Q: What surface does the binder cover on this target, a TlpA family protein disulfide reductase from Chryseobacterium?

A: It covers helices near both ends of the target chain and an adjoining stretch of strand and loop. None of the structures or effects described here has been measured; all are computed predictions.

Q: The target sequence is MKQTMKLNTFLILGFIFFQNFIFAKEKKLNSNDVNSELVSSLTGDDLIFVNEKREKIALSDLKGKVVFVNFWATWCRPCVEEMASINELKKKFKDKDIVFVMLNIEADLEKAKKFMVQRKLDLPVYVAGKTVSPDLFKNVVPTTLIYNKEGQLEGNIQGMMDFNDPKIYEAIKQLLEK

The starting binder is DLREVLARMPTRELAALYLRVPAYMEEVGARGEYNPPEIFYLYILAKRELRRRLARAARTGRPPQ

Predicted starting complex, target first:
């Protein structure tokens, strides 16, 4: 099973590299285009979270910590399916400078908290304190945003991921170290 | 080593890879499937390498290769 998963991943990455080669030949990208994309990711709108105590916390208030934001809903089966892996990731980074924000899009803190308790998940629930920019959230759940300690967006993951995989641990560890 | 592969990759190809990964993850999400965890690690490394090249270009006044 591990060999089969590694082989499938190798083939997927090889396919992406091949499509990347074709894409690069068709679209004459330059350094100005890439620089514009990187700068845009650094200047996005601030996020406002409301925690279980109804306290407003701005993303900018969390500088110095990696911030893991997961957009989810109680009706979202794929969201629920990946939550165990997020819970395991949180355990691996216990007492580290990382904050997990399980952002419920139904905007119902009581429902969200009850849902986590019933599933025996130790994941802190939040709701949005203001509308989230469509550039960050396109109403697709699950979506995971990962911010570095400087408050810069490092990842915008649409769809499910096994967050308990060693590659995810390594990626976050690197963000924590610098 | 993936870092060495990315370090040797021409900037145009690296940029295309960096832009392609989000599109790939959007397609996976639309199908309700799992993203390979390696894709996020690849994305982080590609972004870091691009930032490094752009910072060097700003200091030297020469476009990245």
């Amino acid at each position: 099973m591990k060999q089969t998963m590694k082989l499938n991943t190798f083939l997927i990455l090889g396919f992406i590299f091949f499509q990347n080669f074709i894409f690069a030949k068709e679209k004459k990208l330059n350094s100005n285009d890439v620089n514009s994309e990187l700068v845009s990711s650094l200047t996005g709108d601030d996020l406002i979270f409301v925690n279980e105590k109804r306290e407003k916390i701005a993303l900018s208030d969390l500088k110095g910590k990696v911030v893991f934001v997961n957009f989810w809903a109680t009706w979202c089966r794929p969201c629920v399916e990946e939550m165990a892996s997020i819970n395991e990731l949180k355990k691996k980074f216990k007492d580290k400078d990382i904050v997990f924000v399980m952002l419920n899009i139904e905007a119902d803190l009581e429902k969200a908290k009850k849902f986590m308790v019933q599933r025996k998940l130790d994941l802190p629930v939040y709701v949005a304190g203001k509308t989230v920019s469509p550039d960050l959230f396109k109403n697709v759940v699950p979506t995971t945003l990962i911010y570095n300690k400087e408050g810069q967006l490092e990842g915008n993951i649409q769809g499910m991921m096994d967050f308990n995989d060693p590659k995810i641990y390594e990626a976050i560890k690197q963000l924590l170290e610098k | 080593d993936l870092r060495e592969v990315l370090a040797r990759m021409p900037t145009r190809e690296l940029a295309a890879l960096y832009l392609r990964v989000p599109a790939y993850m959007e397609e996976v999400g639309a199908r309700g499937e799992y993203n390979p965890p390696e894709i996020f690690y690849l994305y982080i490394l590609a972004k870091r390498e691009l930032r490094r090249r752009l910072a060097r270009a700003a200091r030297t006044g020469r476009p990245p290769q």

Each variant is made from the template, the best binder so far, and compared with it. What do the binder substitutions M25→L and P37→M do?

A: M25 rests on target I157, and P37 on target D165 and I168. The pair is predicted to be strongly deleterious. No reliable binding pose emerges, so neither substitution can be singled out.

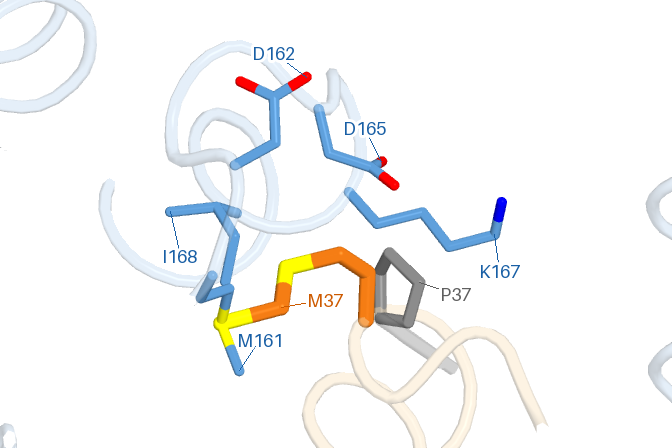
Binder P37→M near target M161, D165 and I168, with the old side chain gray, the new one orange and target residues blue, as in all close-ups. In every panel, a dashed line is a polar contact in that particular model; some don't hold up in repeat predictions, and the text doesn't count them.

Q: What about M25→I, Y34→R and Y41→I?

A: M25 contacts target I157, Y34 lies against target M160 and M161, and Y41 against target K167 and A171. Predicted affinity is far lower. The binder cannot be placed confidently; losing two aromatic rings at once may contribute.

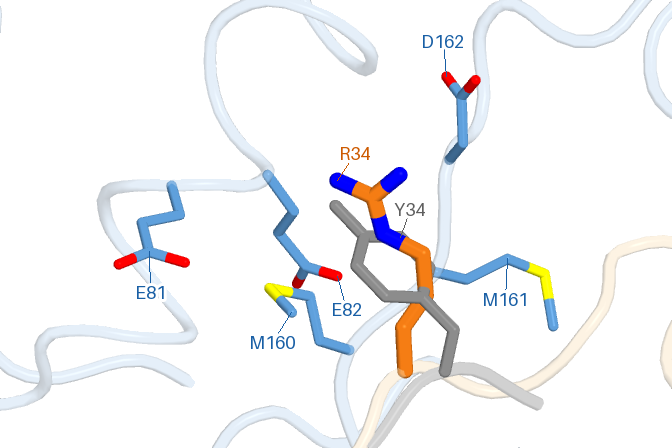
Y34→R near target E81, M160 and M161.

Q: And F40→Y alone?

A: F40, in the binder's third helix, sits among target I146, I157, M161, I168 and A171. Predicted binding is sharply reduced. There is no dependable pose to inspect, but this nonpolar pocket probably accommodates a hydroxyl poorly.

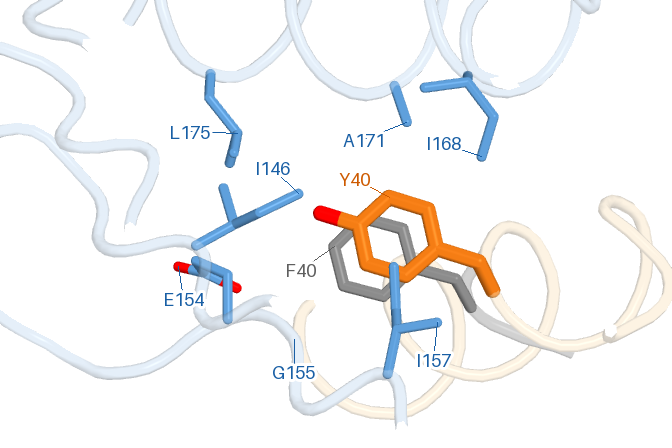
F40→Y among target I146, I157, I168 and A171.

Q: How do A15→E, E26→R and L54→E fare?

A: The original residues touch target V34, Q158 and N35, respectively. The modelled interaction gets weaker. E15 and R26 keep their partners, while E54 only grazes target L38, and binder R48 loses its hydrogen bond to target Q174. Placing charges beside nonpolar side chains may be costly.

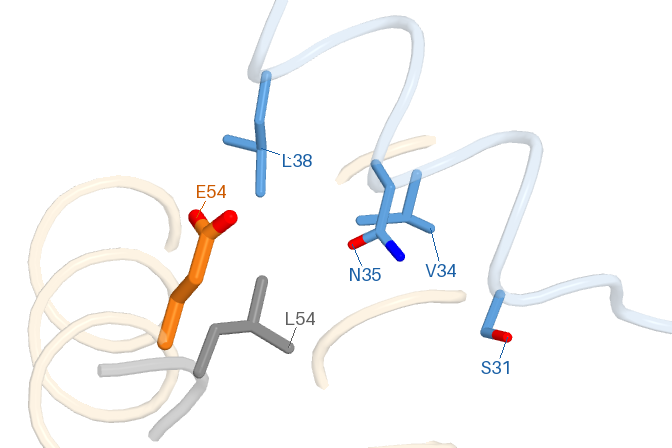
L54→E near target V34, N35 and L38.

Q: What happens with P36→Q?

A: P36, in the loop before the third helix, leans on target I12. Predicted affinity increases greatly, and this variant becomes the template. Q36 only brushes target T9, I12 and M161, which hardly explains the gain. Removing proline may let the loop settle: binder N35 now also contacts target I157. Elsewhere, binder Y18 gains a hydrogen bond to target S41.

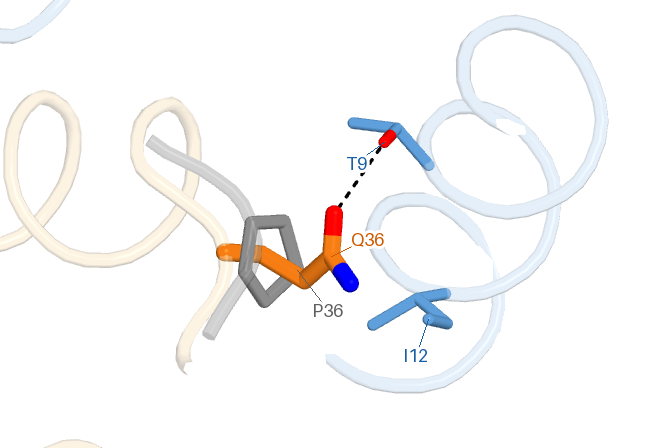
P36→Q beside target T9 and I12.

Q: With Q36 in place, what of E13→Y and K47→E?

A: E13 touches target A24 and has a backbone hydrogen bond with target N20, while K47 forms a salt bridge with target E154. Predicted affinity is lower. Y13 lies against target F21 and A24, but E47 brings a like charge near E154, and binder R51 loses its own bridge to that glutamate. Repulsion is the likely cost.

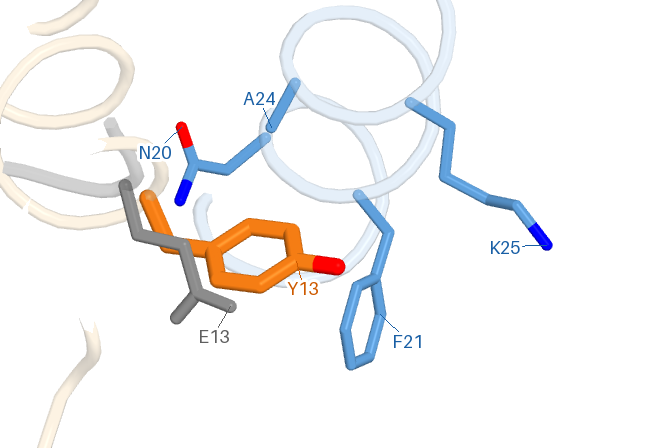
E13→Y near target N20, F21 and A24.

Q: What follows from P37→A with R51→L?

A: P37 contacts target D165 and I168; R51 lies on target L42 and pairs with target E154. The modelled interaction gets much weaker. A37 keeps both partners, whereas L51 contacts target L38 and cannot form a salt bridge. That loss is a plausible cause, though the proline may matter too.

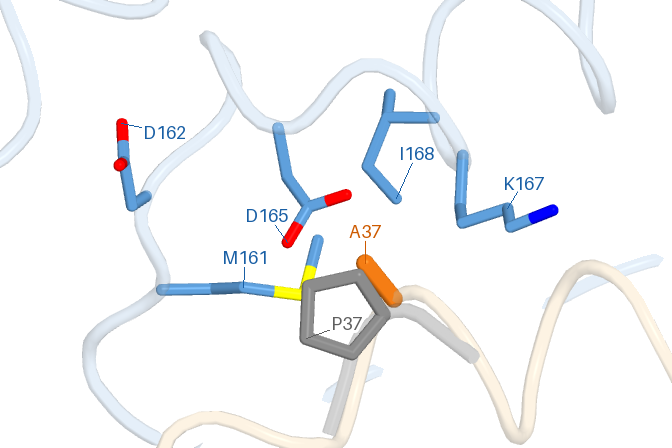
P37→A near target D165 and I168.

Q: Suppose R12→E is combined with F40→Y?

A: R12 rests against target K28 and L29, and F40 fills its nonpolar pocket. Predicted affinity drops steeply. E12 barely reaches those neighbours, while Y40 keeps the pocket contacts. Since tyrosine alone was deleterious in the starting binder, a buried hydroxyl is again suspect.

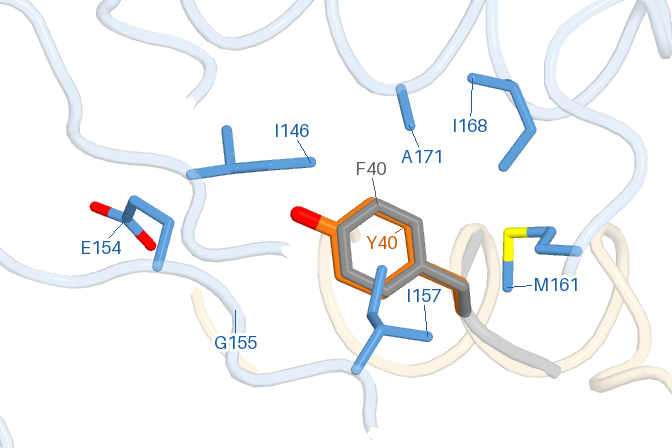
F40→Y among target I146, G155, I157 and I168.

Q: What does N35→M do by itself?

A: This loop asparagine touches target I157 and M161 and hydrogen-bonds to the backbone of target Q158 and M160. The substitution is predicted to be highly deleterious. M35 keeps the packing and a backbone-to-backbone bond with M160, but loses the side-chain hydrogen bonds. The amide therefore seems to anchor the loop in a way packing cannot replace.

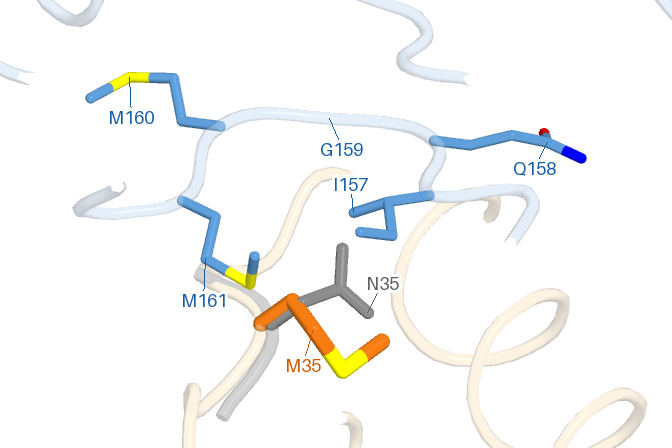
N35→M beside target I157, Q158, M160 and M161.

Q: How about E38→R, R48→S and R51→Y?

A: E38 contacts target T9 and K167, close to the like charge of target D165. R48 hydrogen-bonds to target Q174, and R51 pairs with target E154. Predicted binding is greatly reduced. The binder shifts: R38 scarcely reaches K167, S48 still bonds to Q174, and Y51 has no stable partner. With so much moving, the cause is unclear.

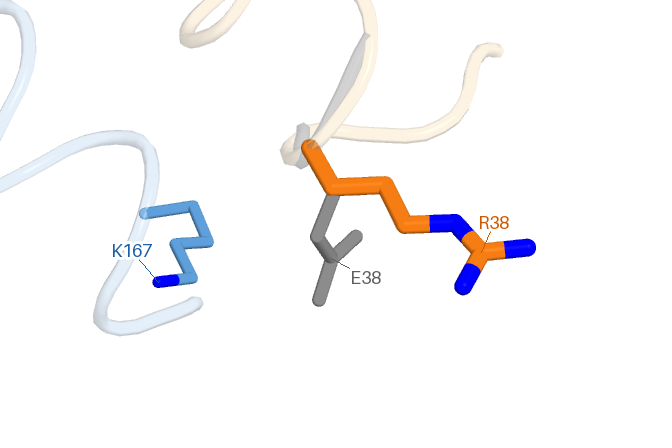
E38→R near target K167, with the old binder overlaid on the new pose.

Q: And R51→K, which keeps the charge?

A: R51 combines packing on target L42 with its bridge to target E154. Predicted affinity decreases. K51 retains the bridge and adds a hydrogen bond to target Q152, but leaves L42. Charge alone appears insufficient; arginine's reach and flat end group may fit better.

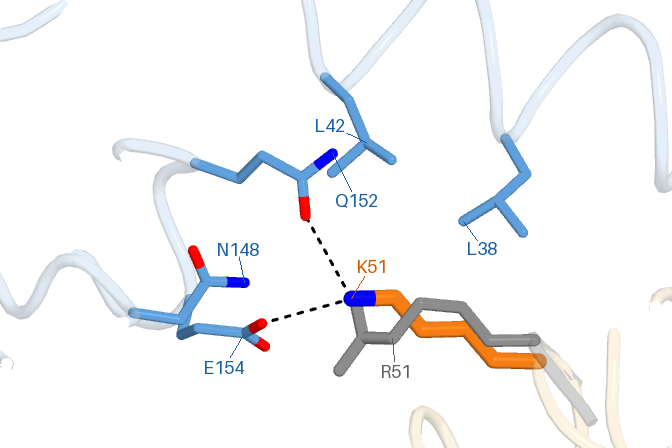
R51→K near target L42, Q152 and E154.

Q: What comes of N35→F, P37→A and K47→R?

A: N35 bonds to the target backbone, P37 sits on target D165 and I168, and K47 pairs with target E154. Predicted affinity is much lower. No trustworthy pose results. Losing the asparagine's hydrogen bonds could be enough, judging by N35→M, but the other substitutions may contribute.

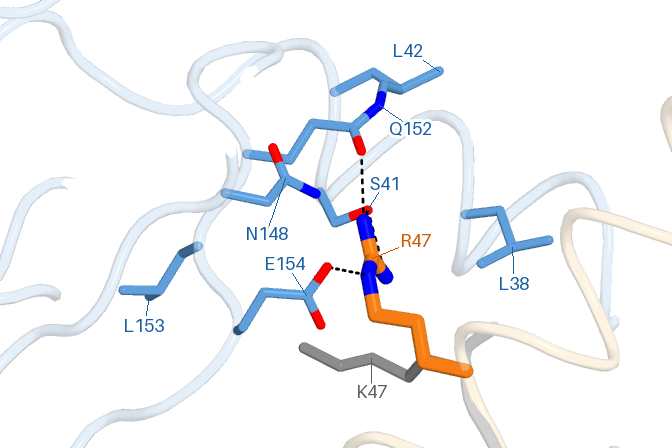
K47→R near target L153 and E154.

Q: What is the effect of Y18→Q?

A: Y18, in the binder's second helix, contacts target L38 and hydrogen-bonds to target S41. The substitution is predicted to be roughly neutral, and the template stays. Q18 gives up both contacts and just skims target E37, suggesting that they add little or that nearby adjustments compensate.

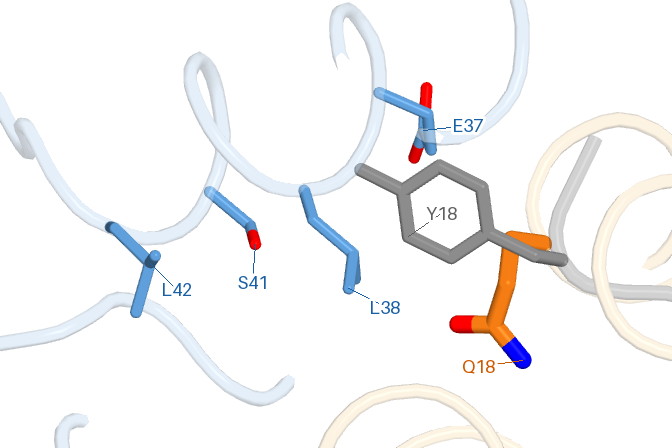
Y18→Q near target E37, L38 and S41.

Q: And A16→S, R20→F and E26→I together?

A: A16 lies on target F23 and A24, R20 spans target Q19, N20 and F23, and E26 hardly touches the target. The modelled interaction weakens considerably. Yet S16 gains hydrogen bonds to target N20 and A24, F20 contacts target I16, Q19 and F23, and I26 meets target Q158. These contacts do not explain the loss.

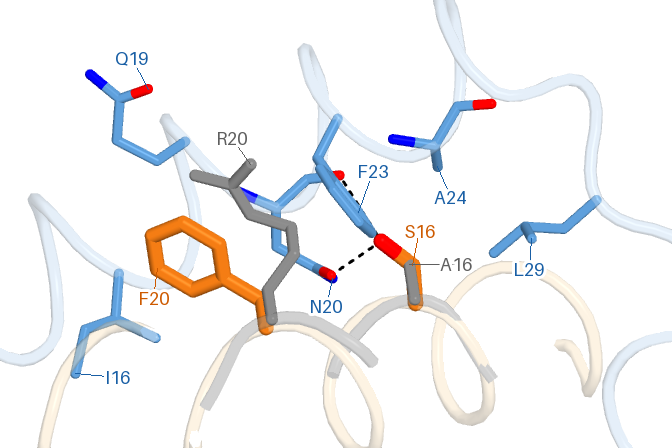
R20→F and A16→S near target Q19, N20, F23 and A24.

Q: How does a variant with R3→E, E13→F and F40→W compare?

A: R3 grazes target Q174, E13 contacts target N20 and A24, and F40 occupies the pocket. Predicted affinity decreases sharply. E3 hydrogen-bonds to Q174, F13 finds no lasting contact, and W40 keeps the same neighbours. The larger ring may strain the pocket, although its effect is not isolated.

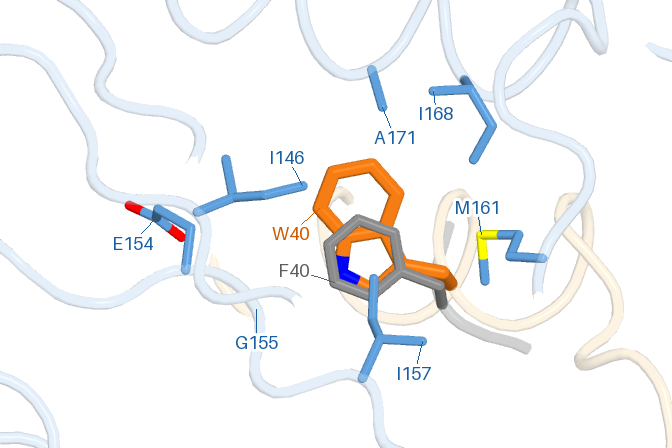
F40→W among target I146, I157, I168 and A171.

Q: What about E33→R, Y34→S and E38→K?

A: E33 brushes target M160, Y34 contacts target E81, M160 and M161, and E38 lies against target T9 and K167. The combination is predicted to be strongly deleterious. R33 remains peripheral, S34 loses the tyrosine's contacts, and K38 stays beside K167. Like charges there, or a floppier loop, could be responsible.

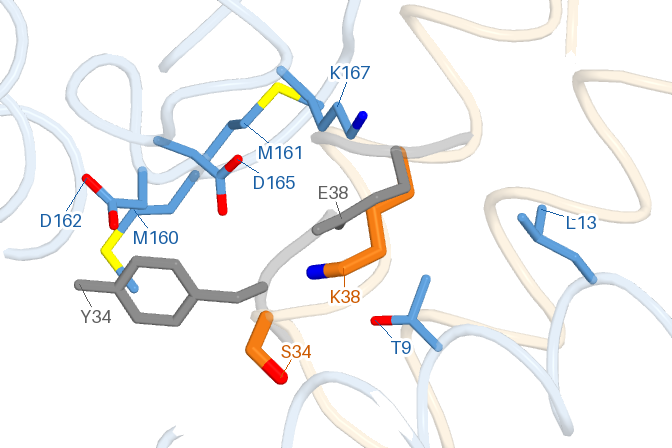
E38→K and Y34→S near target T9, M160, D165 and K167.

Q: What do E13→F, Y34→P and I44→F do?

A: E13 contacts target N20 and A24, Y34 hydrogen-bonds to target E81 and lies on target M160 and M161, and I44 meets target E154, A171 and L175. Predicted binding is improved, and all three enter the template. F13 adds contact with target F21, P34 keeps only M160, and F44 covers target A171, Q174 and L175. Broader aromatic packing and a stiffer loop may help, but the credit cannot be divided.

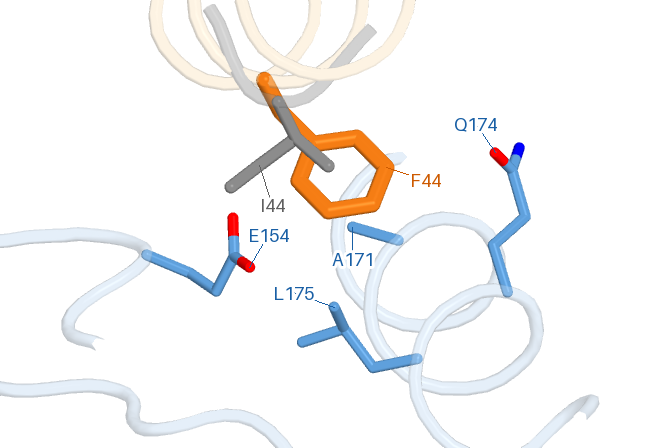
I44→F near target A171, Q174 and L175.

Q: On that template, what about P22→K and Y43→K?

A: P22, in the second helix, has no persistent target contact, and Y43, in the third, barely meets target E154. Predicted affinity is higher, so both are kept. K22 comes just within reach of target E37, K43 hydrogen-bonds to the backbone of target N156, and binder R51 gains a bond to the backbone of target L153. Added positive charge near acidic residues may help, as may removing a proline from a helix.

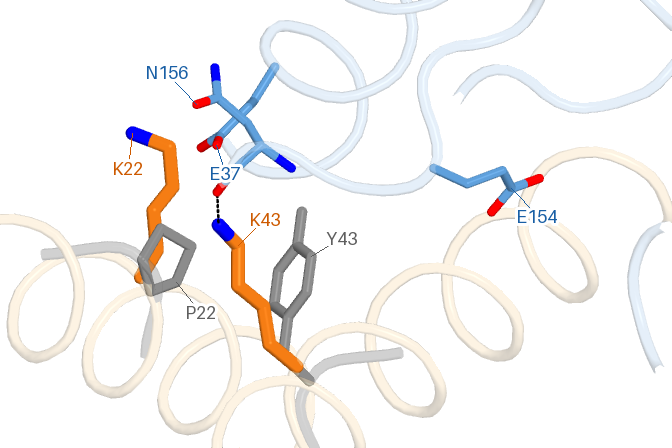
Y43→K and P22→K near target E37, E154 and N156.

Q: Which design is best overall?

A: This variant, with far higher predicted affinity than the start and a confidently modelled interface. It carries E13→F, P22→K, Y34→P, P36→Q, Y43→K and I44→F, and its Q36 now hydrogen-bonds to target T9.

Its sequence is DLREVLARMPTRFLAALYLRVKAYMEEVGARGEPNQPEIFYLKFLAKRELRRRLARAARTGRPPQ

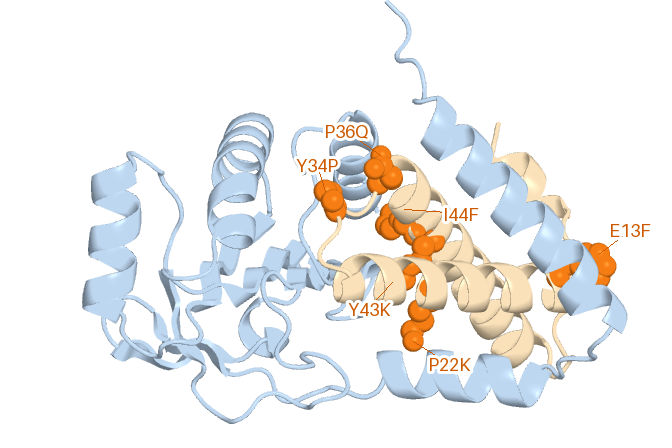
The whole final complex, with the target pale blue, the binder pale orange and side chains that differ from the start as orange spheres.

Q: So what does this target want from a binder?

A: The predictions favor phenylalanine at binder position 40, in the pocket around target I157 and I168, and asparagine at 35, bonding to the target backbone. They prefer glutamine to proline at 36, and arginine to lysine at 51, facing target L42 and E154. Aromatic rings at 13 and 44, proline at 34 and lysines at 22 and 43 are favored only as groups. Position 18 appears tolerant.

The clearest things to avoid are a hydroxyl at 40 and a nonpolar side chain at 35. Less certainly, because the substitutions came with others, the predictions argue against tryptophan at 40, negative charge at 47 beside target E154, positive charge at 38 beside target K167, and replacing binder P37.